The site poses a problem of mixed chemistry: a binder has to cover a surface crowded with lysines, where a few acidic, aromatic and aliphatic side chains sit among the positive charges, across helices, strands and loops. The target is an ArnR1-like winged helix-turn-helix domain-containing protein from Parvarchaeum, possibly just one domain of it, and the binder is an antibody Fv. Every structure and outcome here is computed, with binding judged from scored models of the complex and never measured.

Target sequence: MGFADSKKSINKLFLRDKPFLLLRTINESTQPVYATLLSKKIDCSYAYIVKLIKIMNKMDLIDFEVRDRKKIINLTQKGKKIFKILYELEH

Starting Fv: VH: QVQLLESGAVLARPGTSVKISCKASGFTFTKDFFHWVKQRPGQGLEWIGGNAVNNGAAMYDPKFQGRVTITADTSTSTVFMELSSLRSEDTAVYYCARETPDGIDYWGQGTLVTVSS VL: DIQMTQSPSSLSASVGDRVTITCKASQDIYNLLSWYQQKPEKAPKSLIYYANNLADGVPSRFSGSGSGTDYTLTISSLQPEDFATYYCLQEDDNSYTFGGGTKVEIK

Predicted starting complex, target first:
């Protein structure tokens, strides 16, 4: 169980700024969200974005749909709920 | 303990289809991405495709697009790969594998598919 | 589509030798590259992920390096159990491509 082993939780994930920015970027986008868009908008490496997407999918914060052999990234209902909670804590 | 158990060896005729299975145990089968990998006798590994088990979102290597269908049944914790229009070059071992955030690290034992001429 | 060129396709080495295996990608893959070991009639085993991170339980004689399009697996001192075939895998968010493999044989 590498990185996702029992050491990882939603609490630990969202102590860092980039995961919240990822959820916010997905929530606020008016166009299909690809990993490349997230990398450009969230000043961090493409490899980190790909890893974060895998973590968040495993936590049921995001889902995928496939279009033209590319993953489009969407928030799940749980992801929307978590984003709202975190946003309210910030404001 | 995580285990992936694949279905038994298959002998098939050219032009037919085969559907093989990969049953998962030792973890909650809800938000996982699974892969299928082909290995012809004496040859290297070749990615076929994969899917998100919760909603069926699937991706395929272009070489297999149109002939392969990857599906899942969460009620039985099982992933399936169906390969149609079988040819002699489809004779191979087929592995299922589970993705983690650190890449693919759990593998089935492999299923031998033999396509007779 | 990303192409992966792995070299050499085979090599012969003695116990204690330093072994290097390379993979070249047709485009930048941003360190999204893994290395696998496979012994005959067994499923592959993970060695390295994200170019240079050692998987759990893998001996420290294995290491990964590289960036951009050029990546290397190094075995610093070959052991009898290391005679196997090695594969790289690029794993972009949208596609997965194995290198052709490198068979490491006893000299």
């Amino acid at each position: 169980m590498g990185f996702a082993d029992s050491k990882k939780s939603i609490n630990k994930l969202f102590l860092r700024d980039k995961p919240f920015l990822l959820l916010r970027t997905i929530n606020e986008s008016t166009q299909p969200v690809y990993a490349t868009l997230l990398s450009k908008k969230i000043d961090c490496s493409y490899a980190y974005i790909v890893k974060l997407i895998k973590i968040m999918n495993k936590m049921d914060l995001i889902d995928f749909e496939v279009r033209d052999r590319k993953k489009i990234i969407n928030l799940t209902q749980k992801g929307k709920k978590i984003f709202k909670i975190l946003y309210e804590l910030e404001h | 303990q995580v285990q992936l158990l694949e279905s038994g060896a298959v002998l098939a005729r050219p032009g037919t289809s085969v559907k093989i299975s990969c049953k998962a145990s030792g973890f909650t089968f809800t938000k996982d991405f699974f892969h299928w990998v082909k290995q012809r006798p004496g040859q290297g590994l070749e990615w076929i495709g994969g899917n998100a088990v919760n909603n069926g979102a699937a991706m395929y290597d272009p070489k297999f697009q149109g002939r392969v269908t990857i599906t899942a049944d969460t009620s039985t914790s099982t992933v399936f790969m169906e390969l149609s229009s079988l040819r002699s070059e489809d004779t191979a071992v087929y592995y299922c594998a589970r993705e983690t955030p650190d890449g693919i690290d759990y593998w089935g034992q492999g299923t031998l598919v033999t396509v007779s001429s | 589509d990303i192409q992966m060129t792995q070299s050499p396709s085979s090599l012969s080495a003695s116990v204690g030798d330093r072994v290097t295996i390379t993979c070249k990608a047709s485009q930048d893959i941003y360190n999204l590259l893994s290395w696998y070991q496979q012994k005959p009639e067994k499923a592959p085993k993970s060695l390295i992920y994200y170019a240079n991170n050692l998987a759990d339980g893998v001996p420290s004689r294995f290491s990964g390096s590289g960036s951009g399009t050029d990546y290397t697996l190094t075995i610093s001192s070959l052991q009898p159990e290391d005679f196997a075939t090695y594969y790289c895998l690029q794993e972009d968010d949208n596609s997965y491509t194995f290198g052709g493999g490198t068979k490491v044989e006893i000299k």

Binder residues carry the prefix H: for the heavy chain or L: for the light chain, and target residues have none. Numbering is sequential along each chain and follows no antibody scheme. Each step mutates the parent, meaning the best design so far, and is compared with it.

The first step, L:N94->D, is predicted to be severely damaging. In the parent, this CDR-L3 asparagine lies against K70 and hydrogen bonds to the backbone of K71. The mutant cannot be placed on the target with confidence, so its contacts are unknown. An acid might seem well suited to neighbouring lysines, but aspartate lacks the amide NH2 that can donate to a backbone carbonyl, which is a plausible reason for the loss.

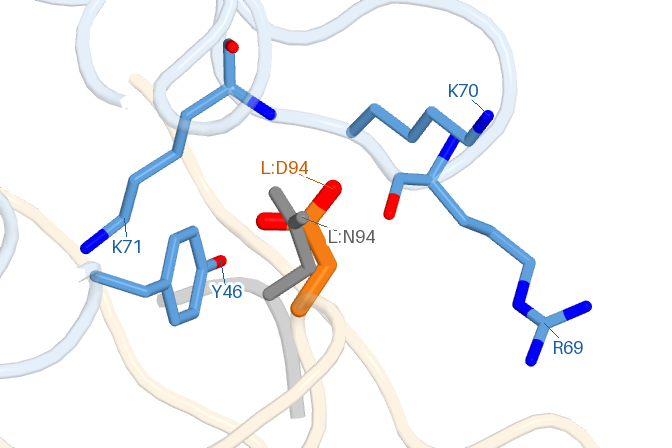
L:N94->D overlaid on the parent's pose near Y46, R69, K70 and K71, with the old side chain in gray, the new one in orange and target residues in blue. Dashes in these pictures mark polar contacts in a single prediction; the text follows the consensus of the predictions, so the two can differ.

With H:D102->V, the modelled interaction gets much weaker. The aspartate in CDR-H3 forms a salt bridge with K51 on a target helix, whereas valine finds no consistent partner. The whole Fv shifts, and the contacts of H:K31 with K58, H:E99 with K54 and H:P101 with I55 disappear. A branched, nonpolar side chain seems a poor match for this charged spot.

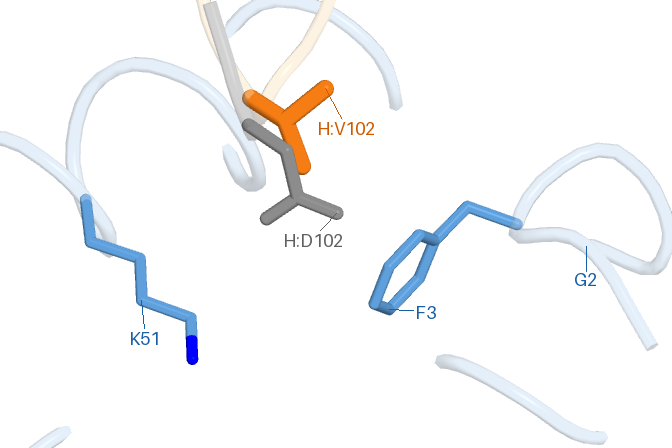
H:D102->V, shown with G2, F3 and K51.

H:E99->N is far inferior by the score. The glutamate, also in CDR-H3, rests against K54 and pairs with its charge. Asparagine is shorter and neutral, and the prediction gives no reliable arrangement of the complex. Losing the charge partner of K54 is a likely cause, though there are no mutant contacts to confirm it.

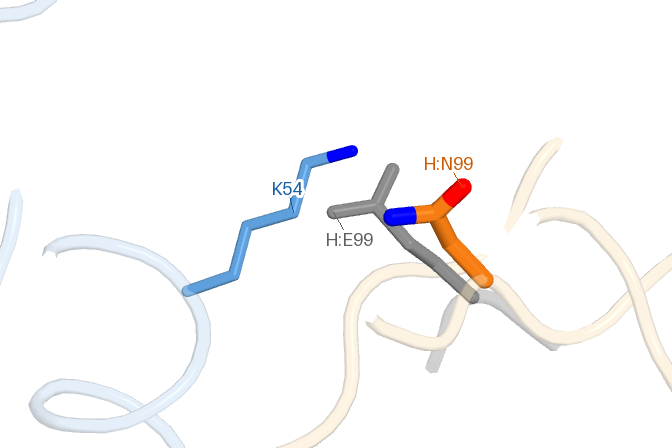
H:E99->N overlaid on the parent's pose beside K54.

The pair H:P101->T + L:D93->R is predicted to be damaging. In CDR-H3, threonine keeps the proline's contacts with K54 and I55. More changes in CDR-L3, where the aspartate touches A35 and V50 and holds K71 through both a salt bridge and a backbone hydrogen bond. Arginine gives these up and only grazes T36 and Y46. A positive charge near K71 is the natural suspect, but this step cannot separate the two mutations.

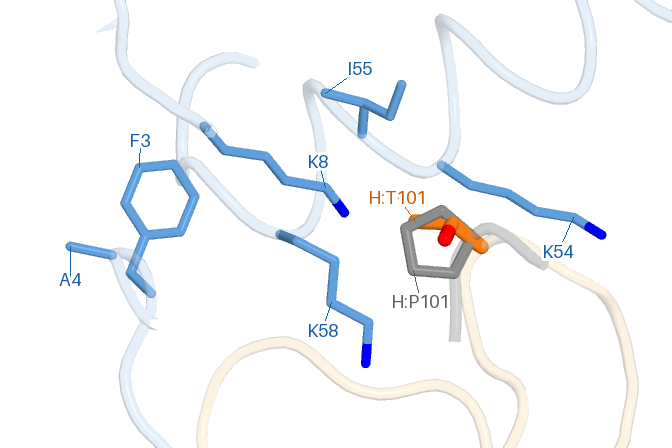
H:P101->T from the paired mutant, with nearby residues including K54, I55 and K58.

H:F33->W is predicted to be advantageous. The CDR-H1 phenylalanine contacts K71, and tryptophan keeps that contact while extending to F64 on a target strand. H:M59 also reaches R69, although H:E99 no longer lies as closely against K54. The larger indole probably helps by spanning an aromatic ring and the hydrocarbon stem of a lysine. This variant becomes the parent.

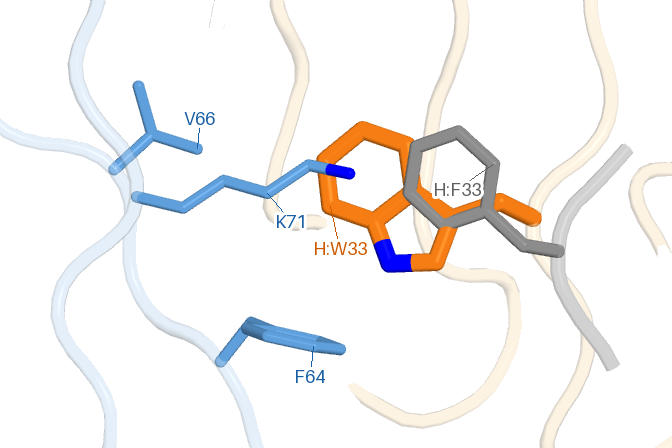
H:F33->W, shown with F64, V66 and K71.

H:D102->E is tolerated, leaving the score about where it was. The salt bridge with K51 is lost, and glutamate makes no lasting contact in its place. That particular bridge therefore cannot fully explain the earlier result with valine. Keeping a negative, polar side chain near the basic helix may matter more than an exact pairing. The parent retains aspartate.

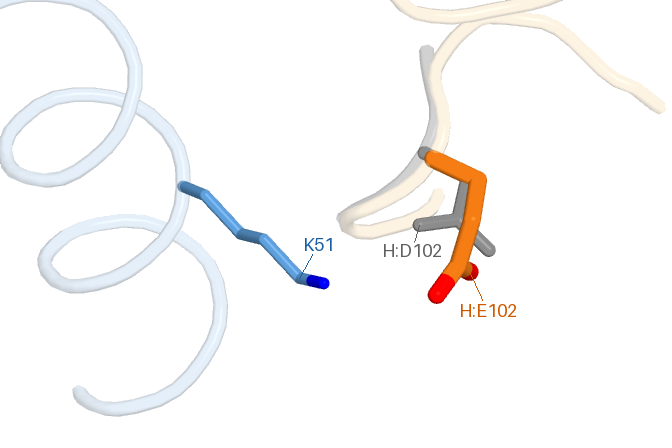
H:D102->E, shown with K51.

The modelled interaction gets stronger with H:K31->R. In CDR-H1, the lysine touches N57 and D60 and forms salt bridges with D60 and D63. Arginine preserves those bridges, lies against K58 and D60, and hydrogen bonds to the backbone of N57 and I62. Its broad guanidinium group can donate in several directions, which probably suits this cluster of carboxylates and carbonyls. The mutation is carried forward alongside H:W33.

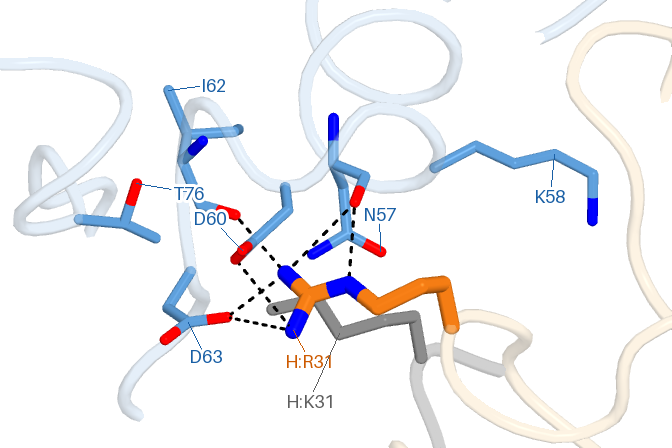
H:K31->R, shown with N57, K58, D60, I62, D63 and T76.

By the score, H:A57->F is inferior to the parent. The CDR-H2 alanine only brushes F64 and V66, while phenylalanine makes fuller contact with F64, E65 and V66. However, the hydrogen bonds from H:N54 to D63 and from H:N55 to the F64 backbone are lost. Elsewhere, L:D92 gains a hydrogen bond to Y46, L:D93 gains a salt bridge with K71, and H:R98 moves away from the like charge of K58, but these do not compensate. The ring may be pushing its own loop out of register with the strand.

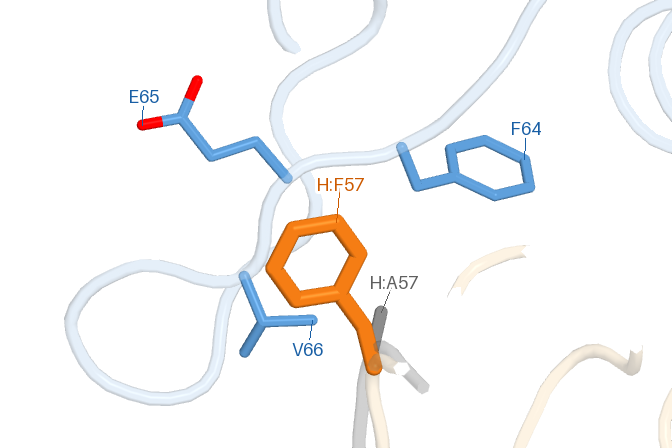
H:A57->F, shown with F64, E65 and V66.

H:E99->L makes the modelled interaction weaker. Leucine cannot reproduce the salt bridge with K54 and hardly reaches that residue. The links from L:D92 to Y46 and from L:D93 to K71 appear here too, again without rescuing the design. Since a polar and a nonpolar neutral replacement both lose ground, the negative charge at H:99 is probably what counts.

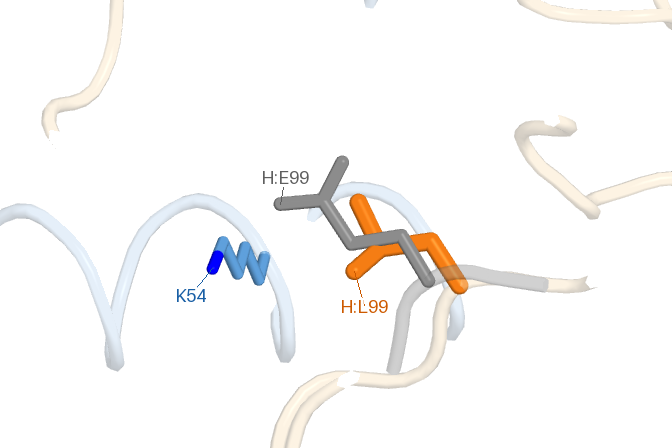
H:E99->L, shown with K54.

Together, H:A52->L + L:D93->A yield a design that is superior by the score. In CDR-H2, alanine has no regular target contact, and leucine reaches F64, adding nonpolar surface beside the ring that H:W33 already touches. In CDR-L3, alanine gives up the aspartate's close fit against A35 and K71 but keeps the backbone hydrogen bond to K71, which needs no particular side chain.

The surroundings rearrange as well. H:N55 gains a hydrogen bond to D63, and L:D92 gains one to Y46. H:R31 now rests against N57, but loses its hydrogen bonds to the N57 and I62 backbone and its salt bridge with D63. Neither mutation is tested alone, so the gain belongs to the pair, and both enter the parent.

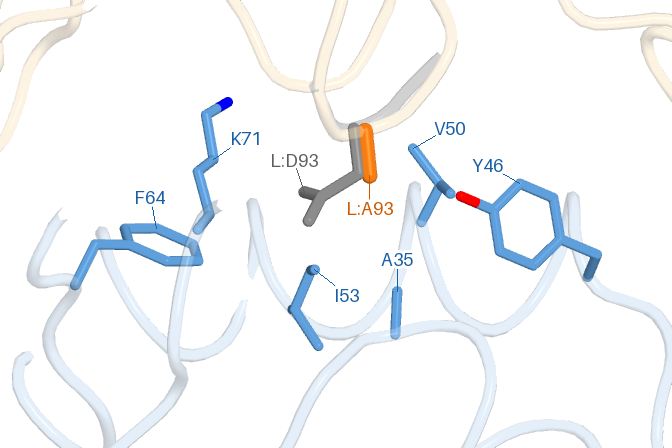
L:D93->A from the paired mutant, with nearby residues including A35, Y46, V50 and K71.

L:Y30->H makes no appreciable difference to the score. Histidine in CDR-L1 lies against Y46 as tyrosine does, although L:D92 loses some contact with that residue. A smaller aromatic ring appears sufficient here, but with no gain the parent keeps tyrosine.

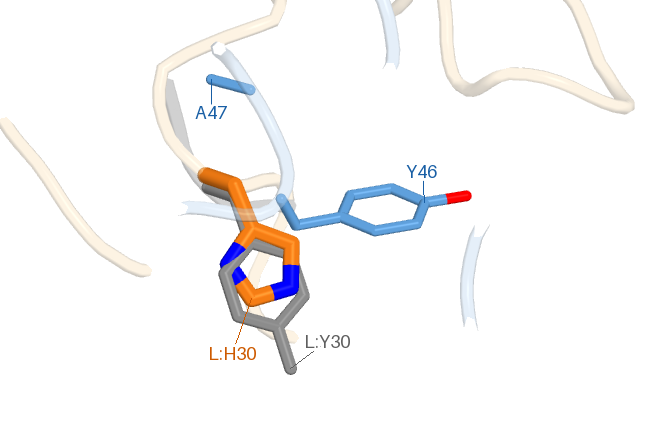
L:Y30->H, shown with Y46 and A47.

H:P101->A is predicted to be tolerated. Proline sits against K54 and I55, whereas alanine only skims K51, K54 and I55. New hydrogen bonds, from the H:T28 backbone to K58 and from H:R31 to the N57 backbone, may offset the looser fit. The parent is unchanged.

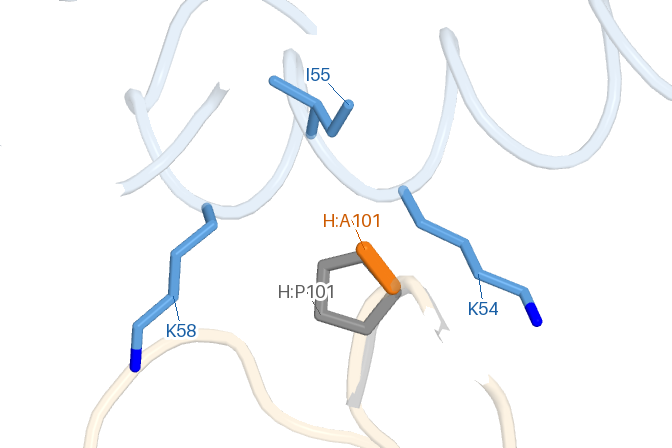
H:P101->A, shown with K54, I55 and K58.

Combining them as H:P101->A + L:Y30->H leaves the modelled interaction about as strong as the parent's. Alanine again makes only glancing contact with the helix, and histidine stays against Y46. The H:T28 backbone bond to K58 appears, while L:D92 loses both its hydrogen bond and its close contact with Y46. The two neutral mutations bring no joint benefit, and neither is adopted.

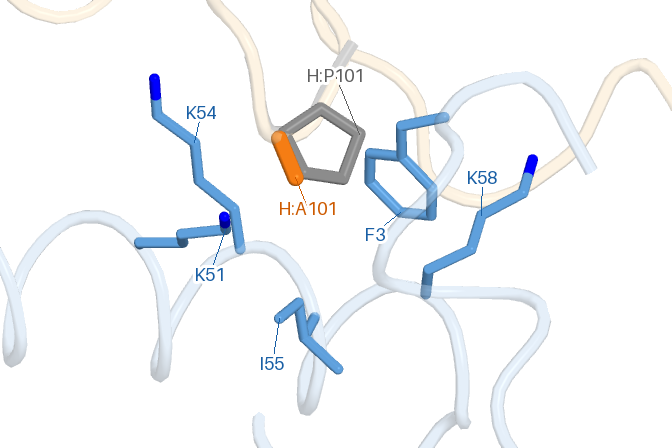
H:P101->A in combination with L:Y30->H, shown with F3, K51, K54, I55 and K58.

L:N94->P is predicted to be damaging. Proline touches R69 in place of the asparagine's contact with K70 and hydrogen bond to the K71 backbone. The neighbours suffer too: L:A93 and L:Y96 lose their hydrogen bonds to K71, and L:D92 draws back from Y46. Like aspartate, proline has no side-chain donor, and its rigid ring may also reshape CDR-L3.

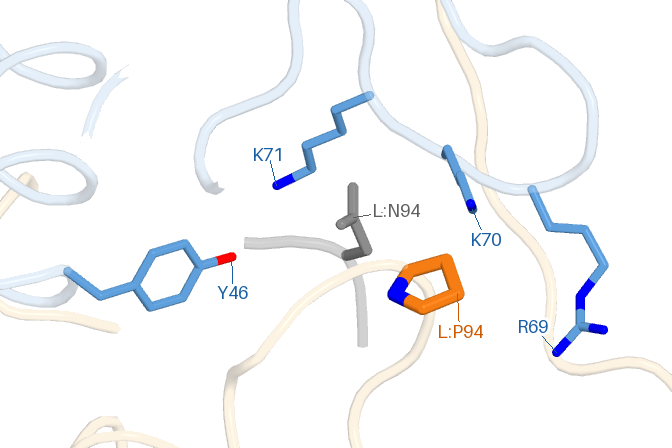
L:N94->P, shown with Y46, R69, K70 and K71.

For H:R31->K + L:N94->T, the modelled interaction gets weaker. The restored lysine forms salt bridges with D60 and D63 but lacks the arginine's contact with K58. Threonine, like proline, meets R69 and misses both K70 and the K71 backbone. L:E91 gains a salt bridge with K54, while H:M59 loses R69 and L:D92 loses Y46. Either mutation could be responsible, since one reverses an earlier gain and the other removes an amide that no substitute has matched.

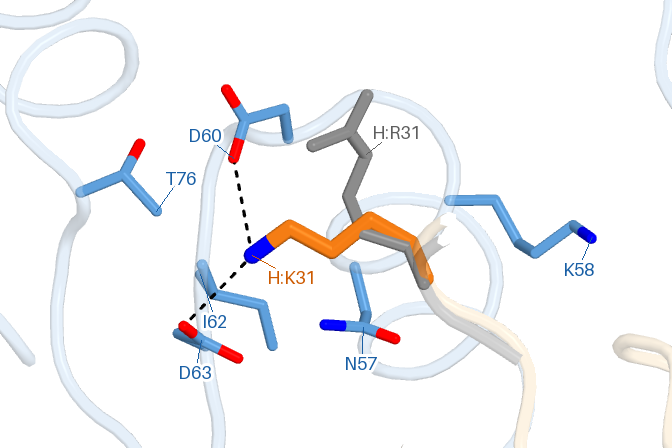
H:R31->K from the paired mutant, shown with N57, K58, D60, I62, D63 and T76.

H:M59->G is inferior by the score. The CDR-H2 methionine stretches across V66, R69 and K71, while glycine retains only a faint contact with V66. The hydrogen bond from L:Y96 to K71 also goes. The flexible, nonpolar side chain probably fills the space between the valine and the stems of the basic residues, and may help hold K71 in place.

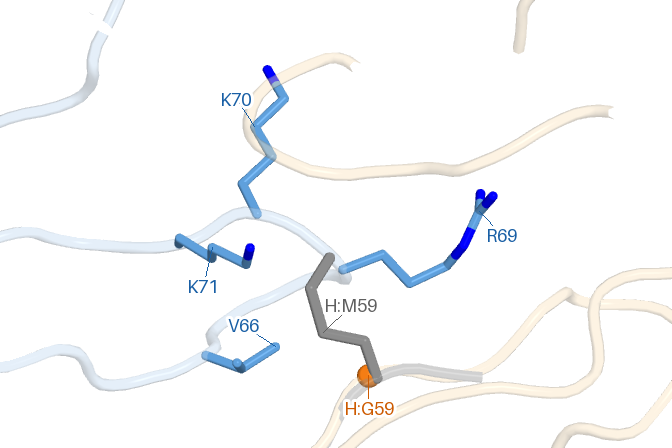
H:M59->G, shown with V66, R69, K70 and K71.

The best design overall carries H:K31->R + H:F33->W + H:A52->L + L:D93->A. It is far superior to the starting Fv by the score, and its interface is predicted with confidence.

Final Fv: VH: QVQLLESGAVLARPGTSVKISCKASGFTFTRDWFHWVKQRPGQGLEWIGGNLVNNGAAMYDPKFQGRVTITADTSTSTVFMELSSLRSEDTAVYYCARETPDGIDYWGQGTLVTVSS VL: DIQMTQSPSSLSASVGDRVTITCKASQDIYNLLSWYQQKPEKAPKSLIYYANNLADGVPSRFSGSGSGTDYTLTISSLQPEDFATYYCLQEDANSYTFGGGTKVEIK

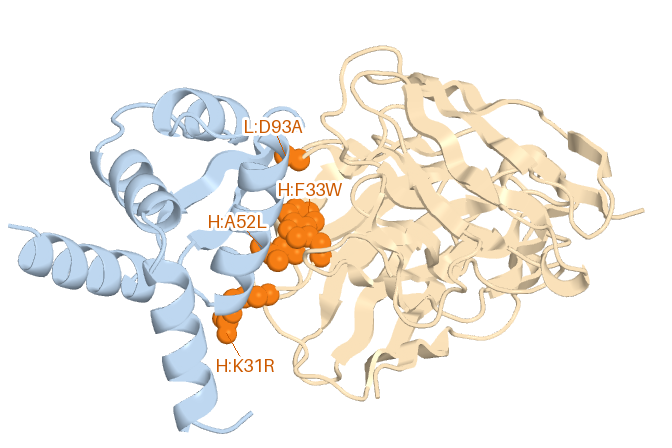
The final complex, with the target in pale blue, the binder in pale orange and the side chains that differ from the start as orange spheres.

Along the basic helix, the predictions favor acidic side chains: glutamate at H:99 facing K54, and aspartate or glutamate at H:102 near K51. At H:31, beside N57, K58 and D60, they prefer arginine to lysine. Over the strands they favor nonpolar cover, with tryptophan at H:33 against F64 and K71 and methionine at H:59 across V66, R69 and K71. Leucine at H:52 and alanine at L:93 are favored as a pair. The K71 backbone is best met by asparagine at L:94, supported by the main chain of L:93. There is more latitude at L:30, where tyrosine or histidine can meet Y46, and at H:101, where alanine does as well as proline.

The predictions argue against neutral replacements for the CDR-H3 acids, stripping the side chain from H:59, and putting a bulky ring at H:57, where extra contact comes at the cost of nearby hydrogen bonds. Arginine at L:93 and threonine at L:94 are doubtful, though each is seen only in a pair. Even on so basic a surface, extra negative charge is not always favored: aspartate at L:94, like proline, is a substitution to avoid.